User: How does an antibody grip a surface that mixes charges, polar amides and only a few greasy side chains? The target is ketopantoate reductase PanE/ApbA from Lactobacillales, possibly just one domain of it.

Target sequence: MRTLSYTVLGSGAMGLRFGLLLKEHLKAQVDFIDTWQEQVDTIQKQGDVYQSRDGKNRHLVPIDIYLPENYSGKPDVLIIFDK

Starting antibody Fv: VH: QVQLQQSGPELVRPGASVKISCKASGYTFADFPMNWVKQRPGQGLEWIGWIRARNDIIKYNEKFKGKATLTVDKSSSTAFMQLSSLTSEDSAVYFCATLLPDFIMYWGQGTTVTVSS VL: DIVMTQAAFSNPVTLGTSASISCRSSKSILQPQGENELYWYLQRPGQSPQLLIYRVSFRVSGVPDRFSGSGSGTDFALRISRVEAEDVGVYYCGQSLRNSTTFGTGTKLELK

Modelled complex:
């Protein structure tokens, strides 16, 4: 019944794609953590673009992303992506 | 129906402060950054900063640090910008704006601030 | 600091002909994931700005297909085919890299 919360370590292509799928298909609560200051700043402002596999469904998705020192969440699931 | 409604025009004296508002409706206010943009008469656009009520994130253009202060009231879905120590250089139209999931950017109608002696 | 430069005026255009507006950044605006966060805005006289193109070449819903954007890195262009009277106004490019946004200086499109 309760929607699970996820925290994804890494905002590279795979990390963002996986987290977006969780948000869009499972309607999950997803936070991202990354040490890339410039990436964190950009995504905090603009979010990311979700695009379906066939390219027909595209929209802007707001993203909760943080530097490690600014994150204090307690997720149900922690997912780690290598660079 | 997405709408950004700004407060009315302000006529103020040099050295004073002014606080202008931008009331949002038709979308989840807290989830998206609210941008503020300055336009002096006959001139181009300058980005001032943005504020996102979710997680209390604020970013400023370095040129406007100390001049502009951005705040929000989540309960009324309203963003505010205070301009301090006003000079004639602050006379401008100020816009609020937000980019939403449909990739449409919604803009307020603008608030004219006139600083005169 | 990134500076976005545009010519102040396009050549005046005849209705139904094409116009091209250039925008140059002082540094590459390609973000780490390979995207250029370059936007095009139109401000018609007496109105608030309107976003036409996001991420270089993607038209906002409702924007006519006679508007197209192109470019990469430091050099970008907006092309308007079959110019109509409603296209008159000032066109701004804007970049949104990192935690800042910088608008170009604006290019005024005028009819002959």
């Amino acid at each position: 019944m309760r929607t699970l919360s996820y925290t994804v370590l890494g905002s590279g292509a795979m990390g963002l794609r996986f987290g977006l799928l969780l948000k869009e298909h499972l309607k999950a609560q997803v936070d991202f953590i990354d040490t890339w200051q410039e990436q964190v700043d950009t995504i905090q402002k603009q979010g990311d673009v979700y695009q379906s596999r066939d390219g027909k469904n595209r929209h802007l998705v707001p993203i909760d992303i943080y530097l490690p020192e600014n994150y204090s969440g307690k997720p149900d699931v922690l997912i780690i992506f290598d660079k | 129906q997405v709408q950004l409604q700004q407060s009315g025009p302000e006529l103020v004296r040099p050295g004073a402060s002014v606080k202008i508002s931008c009331k949002a409706s038709g979308y989840t206010f807290a989830d998206f950054p609210m941008n503020w943009v300055k336009q002096r008469p006959g001139q181009g656009l300058e980005w001032i900063g943005w504020i996102r009520a979710r997680n209390d994130i604020i970013k400023y253009n370095e040129k406007f640090k100390g001049k502009a202060t951005l705040t929000v009231d989540k309960s009324s879905s309203t963003a505010f910008m205070q301009l301090s120590s006003l000079t004639s250089e602050d006379s401008a139209v100020y816009f609020c704006a937000t980019l939403l999931p449909d990739f449409i950017m919604y803009w307020g109608q603008g608030t004219t601030v006139t600083v005169s002696s | 600091d990134i500076v976005m430069t545009q010519a102040a005026f396009s050549n005046p255009v005849t209705l139904g002909t094409s116009a091209s507006i250039s925008c140059r950044s002082s540094k590459s605006i390609l973000q780490p994931q390979g995207e250029n966060e370059l936007y095009w805005y139109l401000q018609r006289p007496g109105q608030s700005p309107q976003l036409l193109i996001y991420r270089v070449s993607f038209r906002v819903s409702g924007v006519p297909d006679r508007f197209s954007g192109s470019g990469s890195g430091t050099d970008f262009a907006l092309r308007i085919s079959r110019v109509e009277a409603e296209d008159v106004g000032v066109y701004y490019c804007g970049q949104s890299l990192r935690n800042s946004t910088t608008f170009g200086t604006g290019t005024k499109l005028e009819l002959k």

Reply: Burying polar groups costs them their water, so the binder must supply replacement partners while covering the exposed hydrocarbon. Every structure and binding change here is a computational prediction, not an observation. Numbering runs sequentially along each chain; binder residues carry VH or VL, and the rest are the target's.

User: Is the first candidate, VH R54E+K59R+L100G, a predicted upgrade over the starting design?

Reply: No, it's a predicted downgrade, with no reliable bound structure. In the starting design, VH Arg54 pairs with Asp64, VH Lys59 pairs with Asp41, and VH Leu100 grazes Leu60. Putting glutamate near Asp64 plausibly turns attraction into repulsion, but the swaps can't be judged separately. The start remains the incumbent, the best so far.

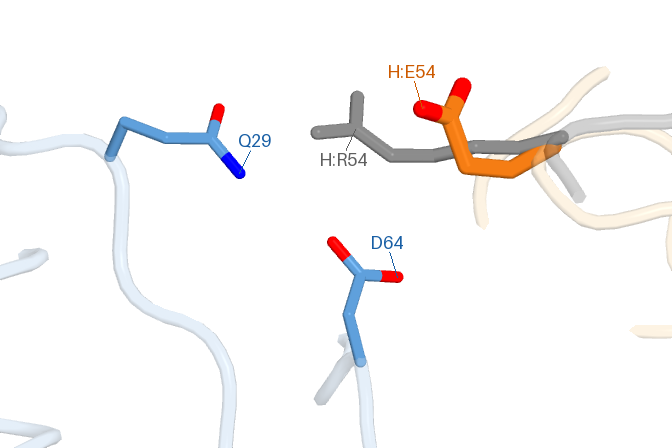
VH R54E near target Gln29 and Asp64, with the old side chain gray, the new one orange and target residues blue. Dashes in these pictures mark polar contacts in a single prediction; the text counts only contacts that most of the models share.

User: Would VL R98N be expected to hurt binding?

Reply: No, likely no real effect. VL Arg98, in CDR-L3, rests against Glu38 and makes a backbone hydrogen bond to Thr42. Asparagine only brushes those residues and Asp41, which suggests arginine contributes little overall. The incumbent stays.

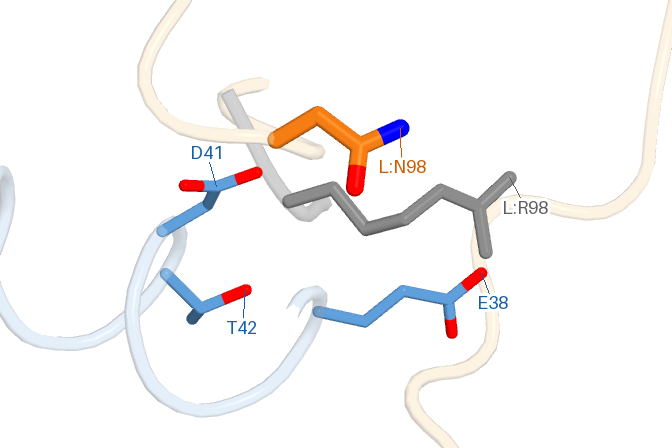
VL R98N beside target Glu38, Asp41 and Thr42.

User: Is it true that VL S96E would leave predicted binding unaffected?

Reply: No, predicted binding rises. VL Ser96 hydrogen-bonds to Lys45 and Gln46 on the target helix. Glutamate forms a salt bridge with Lys45 and a backbone hydrogen bond with Gln46, and VH Asn35 now engages Lys45 too. Giving that lysine a countercharge probably outweighs some lost CDR-H2 contacts. This becomes the incumbent.

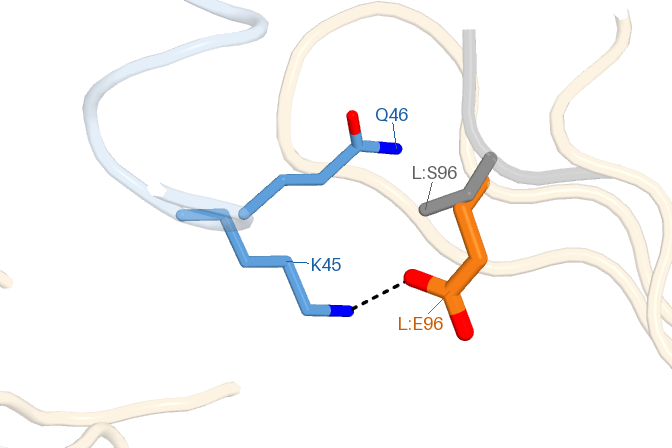
VL S96E beside target Lys45 and Gln46.

User: Is predicted binding better after VH F32Y+P101F plus VL R98G, or not?

Reply: Better, yes, in the model. VH Phe101 in CDR-H3 keeps proline's backbone hydrogen bond to Leu60 and adds packing against His59. VH Tyr32 covers Pro62 as phenylalanine did. VL Gly98 gives up the Glu38 contact but makes a backbone hydrogen bond to Thr42, while VL Arg55 gains a salt bridge with Asp48. The credit can't be divided here, and all three swaps carry forward.

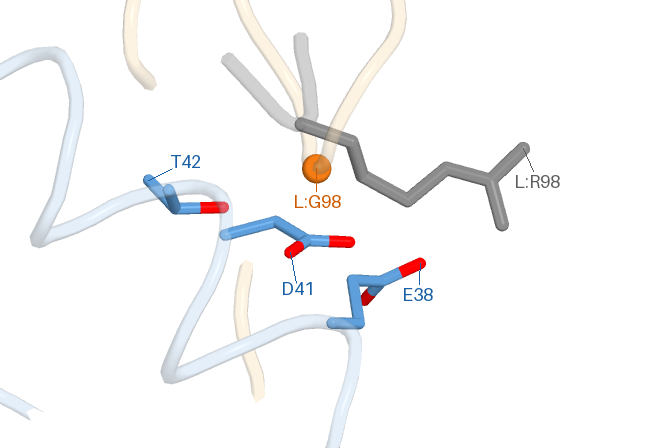
VL R98G beside target Glu38, Asp41 and Thr42.

User: Is the VH F101L variant predicted to bind worse than the incumbent?

Reply: Yes, it is predicted to be worse. Leucine preserves the backbone bond to Leu60 but loses the packing on His59, so being hydrophobic is apparently not enough. VH Phe101 stays.

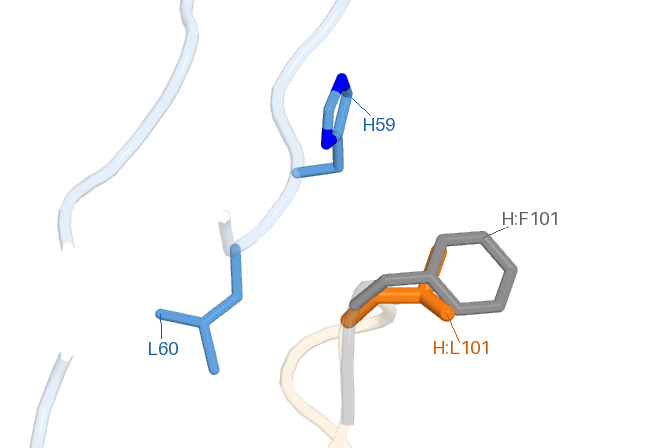
VH F101L beside target His59 and Leu60.

User: Is VH R54G+L99P plus VL F58L an expected upgrade?

Reply: No, it's a large predicted downgrade, and no dependable complex emerges. The swaps remove the side chains that pair with Asp64, cover Leu60 and lie against Arg58, respectively. Proline may also distort CDR-H3. Any of these could be responsible, and none is kept.

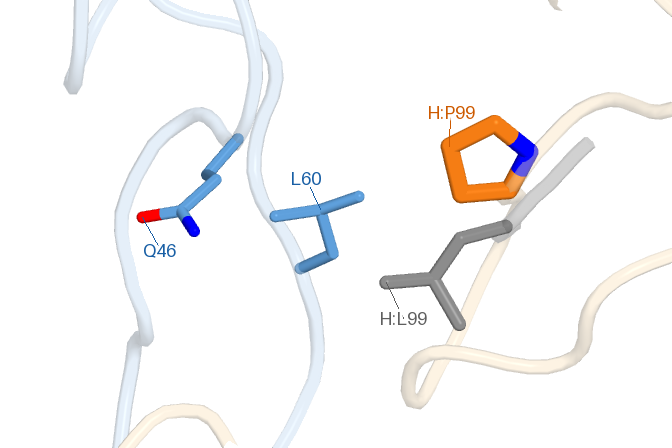
VH L99P with target Gln46 and Leu60.

User: Would VH F103I plus VL P32A+G98K hurt predicted binding?

Reply: Yes, it's predicted to hurt badly. In the incumbent, VH Phe103 spans Val49, Arg58, His59 and Leu60, VL Pro32 sits against Trp36, and VL Gly98 bonds to Thr42. The candidate has no trustworthy docked arrangement, so the contacts can't identify a culprit. The incumbent holds.

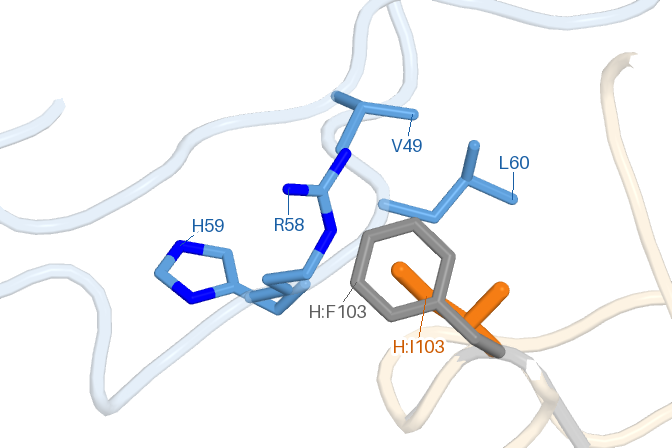
VH F103I with target Val49, Arg58, His59 and Leu60.

User: Is it true that VH L100I+F103L plus VL F58Y would leave modelled binding unaffected?

Reply: No, modelled binding rises. VH Leu103 covers the same patch as phenylalanine, so a ring seems unnecessary there. VH Ile100 still only grazes Leu60, and VL Tyr58 still lies against Arg58. VH Tyr32 newly reaches Leu60, hinting at a snugger fit, though no single swap can claim it. All three join the incumbent.

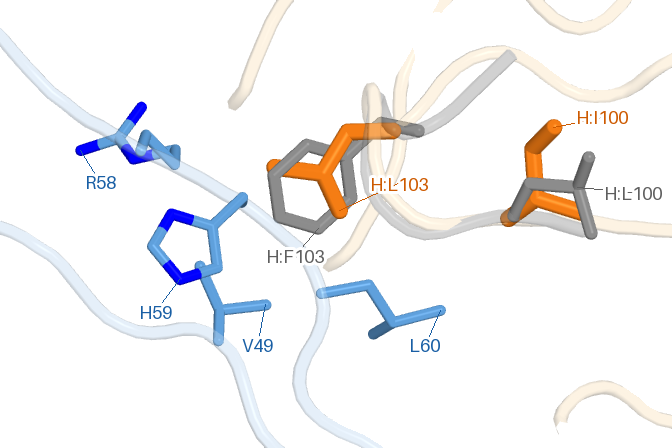
VH F103L and L100I beside target Val49, Arg58, His59 and Leu60.

User: Is computed binding better after VH N55I, or not?

Reply: It's not; it is predicted to be worse. VH Asn55 in CDR-H2 hydrogen-bonds to Asp64. Isoleucine packs against Gln44, Asp64 and Tyr66 but offers them no hydrogen bond, and covering polar groups without partnering them is probably the cost. Asparagine stays.

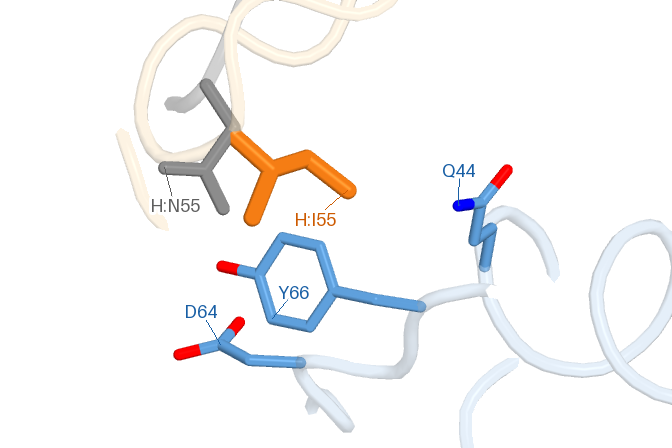
VH N55I beside target Gln44, Asp64 and Tyr66.

User: Is the VH I100V plus VL L97Y+G98T variant expected to bind worse than the incumbent?

Reply: No, it is predicted to be about equivalent. VL Tyr97 replaces leucine's packing on Glu38 with a hydrogen bond. VL Thr98 touches Glu38, and its backbone bonding shifts from Thr42 to Gln46, while VH Val100 remains marginal to Leu60. VH contacts with Gln44 and Lys45 are lost, perhaps cancelling any gain. Nothing carries forward.

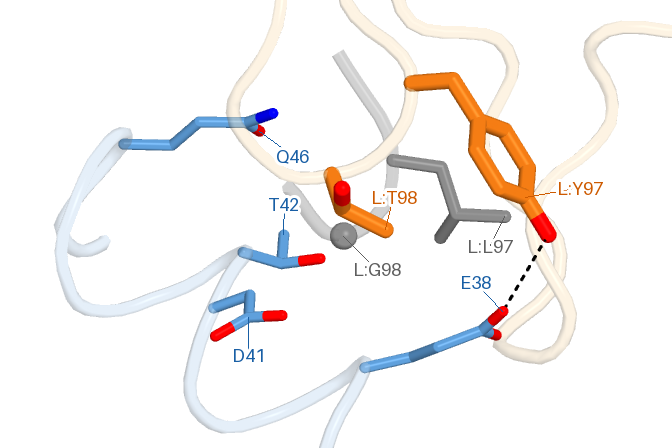
VL G98T and L97Y beside target Glu38, Asp41, Thr42 and Gln46.

User: Is VH F101P a predicted upgrade over the incumbent?

Reply: No, it's a steep predicted downgrade. Restoring proline keeps the backbone bond to Leu60 but forfeits the His59 packing, and VH Ile57 loses touch with Gln44. As with leucine, leaving His59 uncovered seems costly, and proline's rigidity may add to the penalty. Phenylalanine is retained.

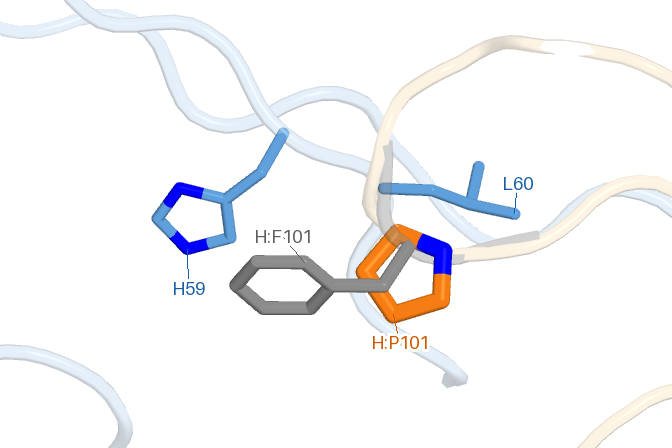
VH F101P beside target His59 and Leu60.

User: Would VH N55D be expected to hurt binding?

Reply: No, likely no real effect. Aspartate loses asparagine's hydrogen bond to Asp64 and puts a like charge near it, but bonds to Tyr66 instead. That new partner, which isoleucine cannot hydrogen-bond to, may offset the repulsion. The incumbent is unchanged.

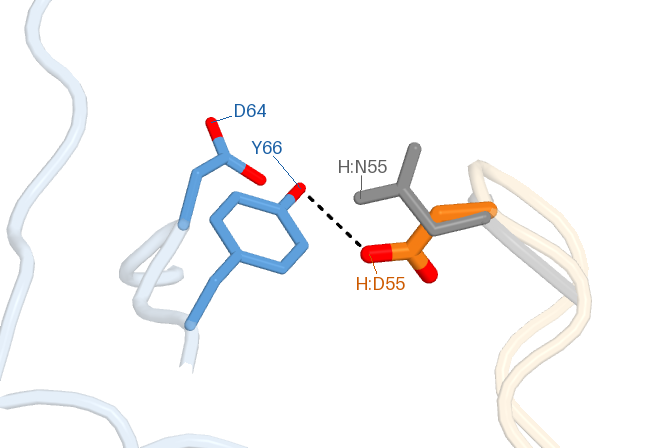
VH N55D beside target Asp64 and Tyr66.

User: Is it true that VL S100P would leave predicted binding unaffected?

Reply: No, predicted binding rises, although neither serine nor proline makes lasting contact with the target. VL Glu37 shifts from Gln46 to Thr42, and hydrogen bonds from VH Arg52 to Gln44 and VL Glu96 to Gln46 disappear. These changes don't explain the gain; proline may stiffen CDR-L3 in a useful shape. This is the new incumbent.

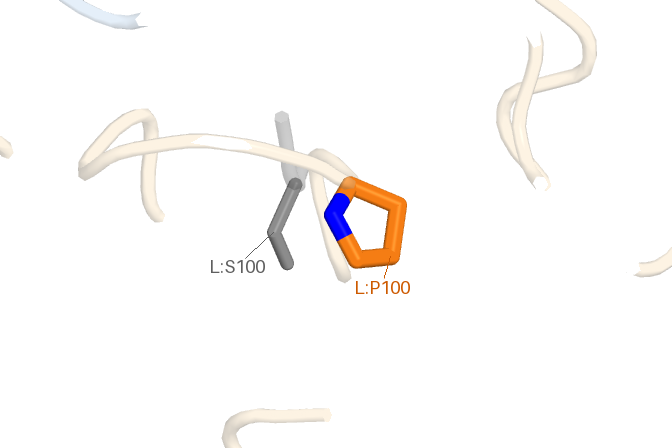
VL S100P, with no target residue close enough to be drawn.

User: Is modelled binding better after VH R54K+N55R+F101V, or not?

Reply: Not better; essentially unchanged in the model. VH Lys54 preserves the Asp64 salt bridge. VH Arg55 keeps the Tyr66 hydrogen bond that asparagine makes in this incumbent and adds a salt bridge to Asp31, while VH Arg52 loses its bond to Ile63. VH Val101 retains both the Leu60 backbone bond and the His59 packing, so that contact may matter more than aromaticity, though the other swaps could mask a loss. The incumbent stands.

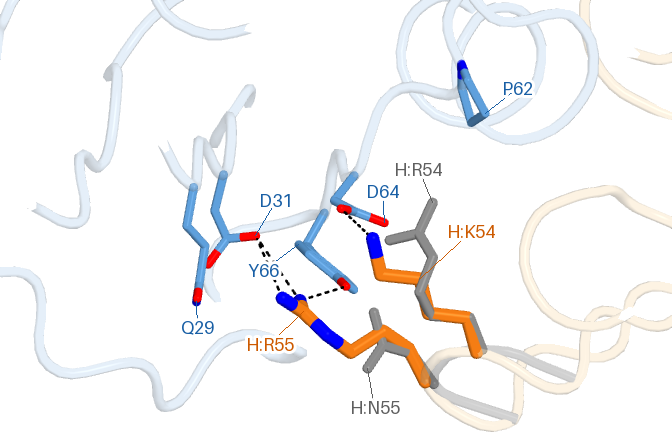
VH N55R and R54K near target Asp31, Asp64 and Tyr66.

User: Is the VL G98Y variant predicted to bind worse than the incumbent?

Reply: Yes, it is predicted to be far worse. Tyrosine lies against Glu38, and the Thr42 backbone bond passes from VL Gly98 to VL Leu97. VL Lys27 loses its salt bridge to Glu38, and VL Glu96 its packing on Lys45 and Gln46. Since arginine was accommodated earlier, the problem may be the broad, rigid ring displacing its neighbors rather than size alone. Glycine stays.

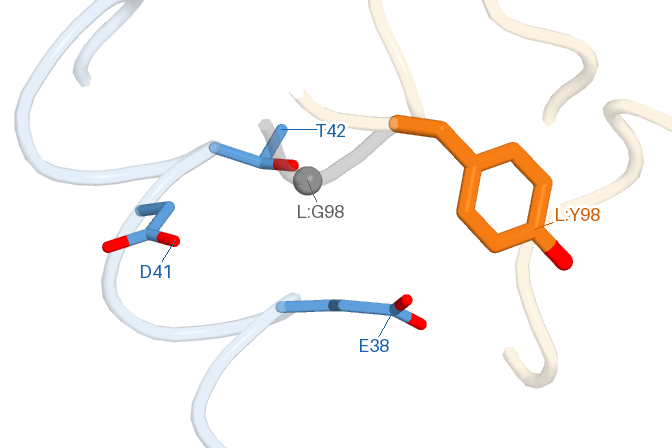
VL G98Y beside target Glu38, Asp41 and Thr42.

User: Which design comes out best overall?

Reply: The one carrying VH F32Y+L100I+P101F+F103L plus VL F58Y+S96E+R98G+S100P. It is predicted to bind far better than the start, with a confidently modelled interface.

Final sequence: VH: QVQLQQSGPELVRPGASVKISCKASGYTFADYPMNWVKQRPGQGLEWIGWIRARNDIIKYNEKFKGKATLTVDKSSSTAFMQLSSLTSEDSAVYFCATLIFDLIMYWGQGTTVTVSS VL: DIVMTQAAFSNPVTLGTSASISCRSSKSILQPQGENELYWYLQRPGQSPQLLIYRVSYRVSGVPDRFSGSGSGTDFALRISRVEAEDVGVYYCGQELGNPTTFGTGTKLELK

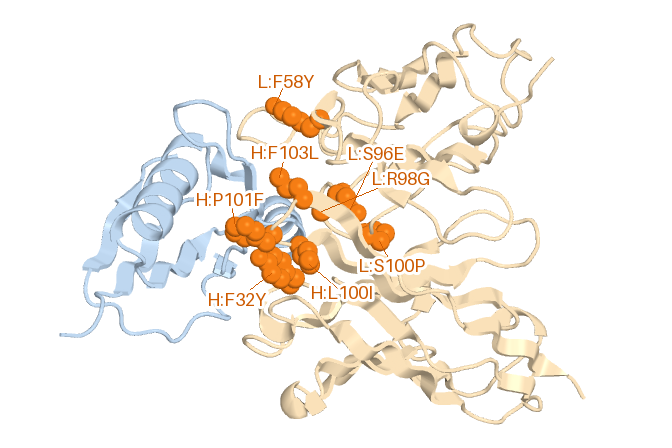
The whole final complex, with the target pale blue, the binder pale orange and side chains that differ from the start as orange spheres.

User: What does this target want from a binder?

Reply: On the helix, the predictions favor an acidic partner for Lys45 at VL position 96, supported by hydrogen bonds from VH Asn35 and VL Thr101. On the strand, they favor a backbone bond to Leu60 from VH position 101, with a side chain that also covers His59, phenylalanine being the best supported. Hydrophobic side chains at VH positions 32, 99 and 103 cover the Val49, Leu60 and Pro62 region.

Around these, the best model places positive charges at VH positions 52 and 54 against Asp64, at VH 59 against Asp41, and at VL 27 and 55 against Glu38 and Asp48. The predictions also favor a hydrogen-bonding side chain at VH 55 and proline at VL 100, away from the target. They disfavor isoleucine at VH 55, leucine or proline at VH 101, and tyrosine at VL 98. Removing the positive charge at VH 54 looks risky too, though it appears only alongside other swaps.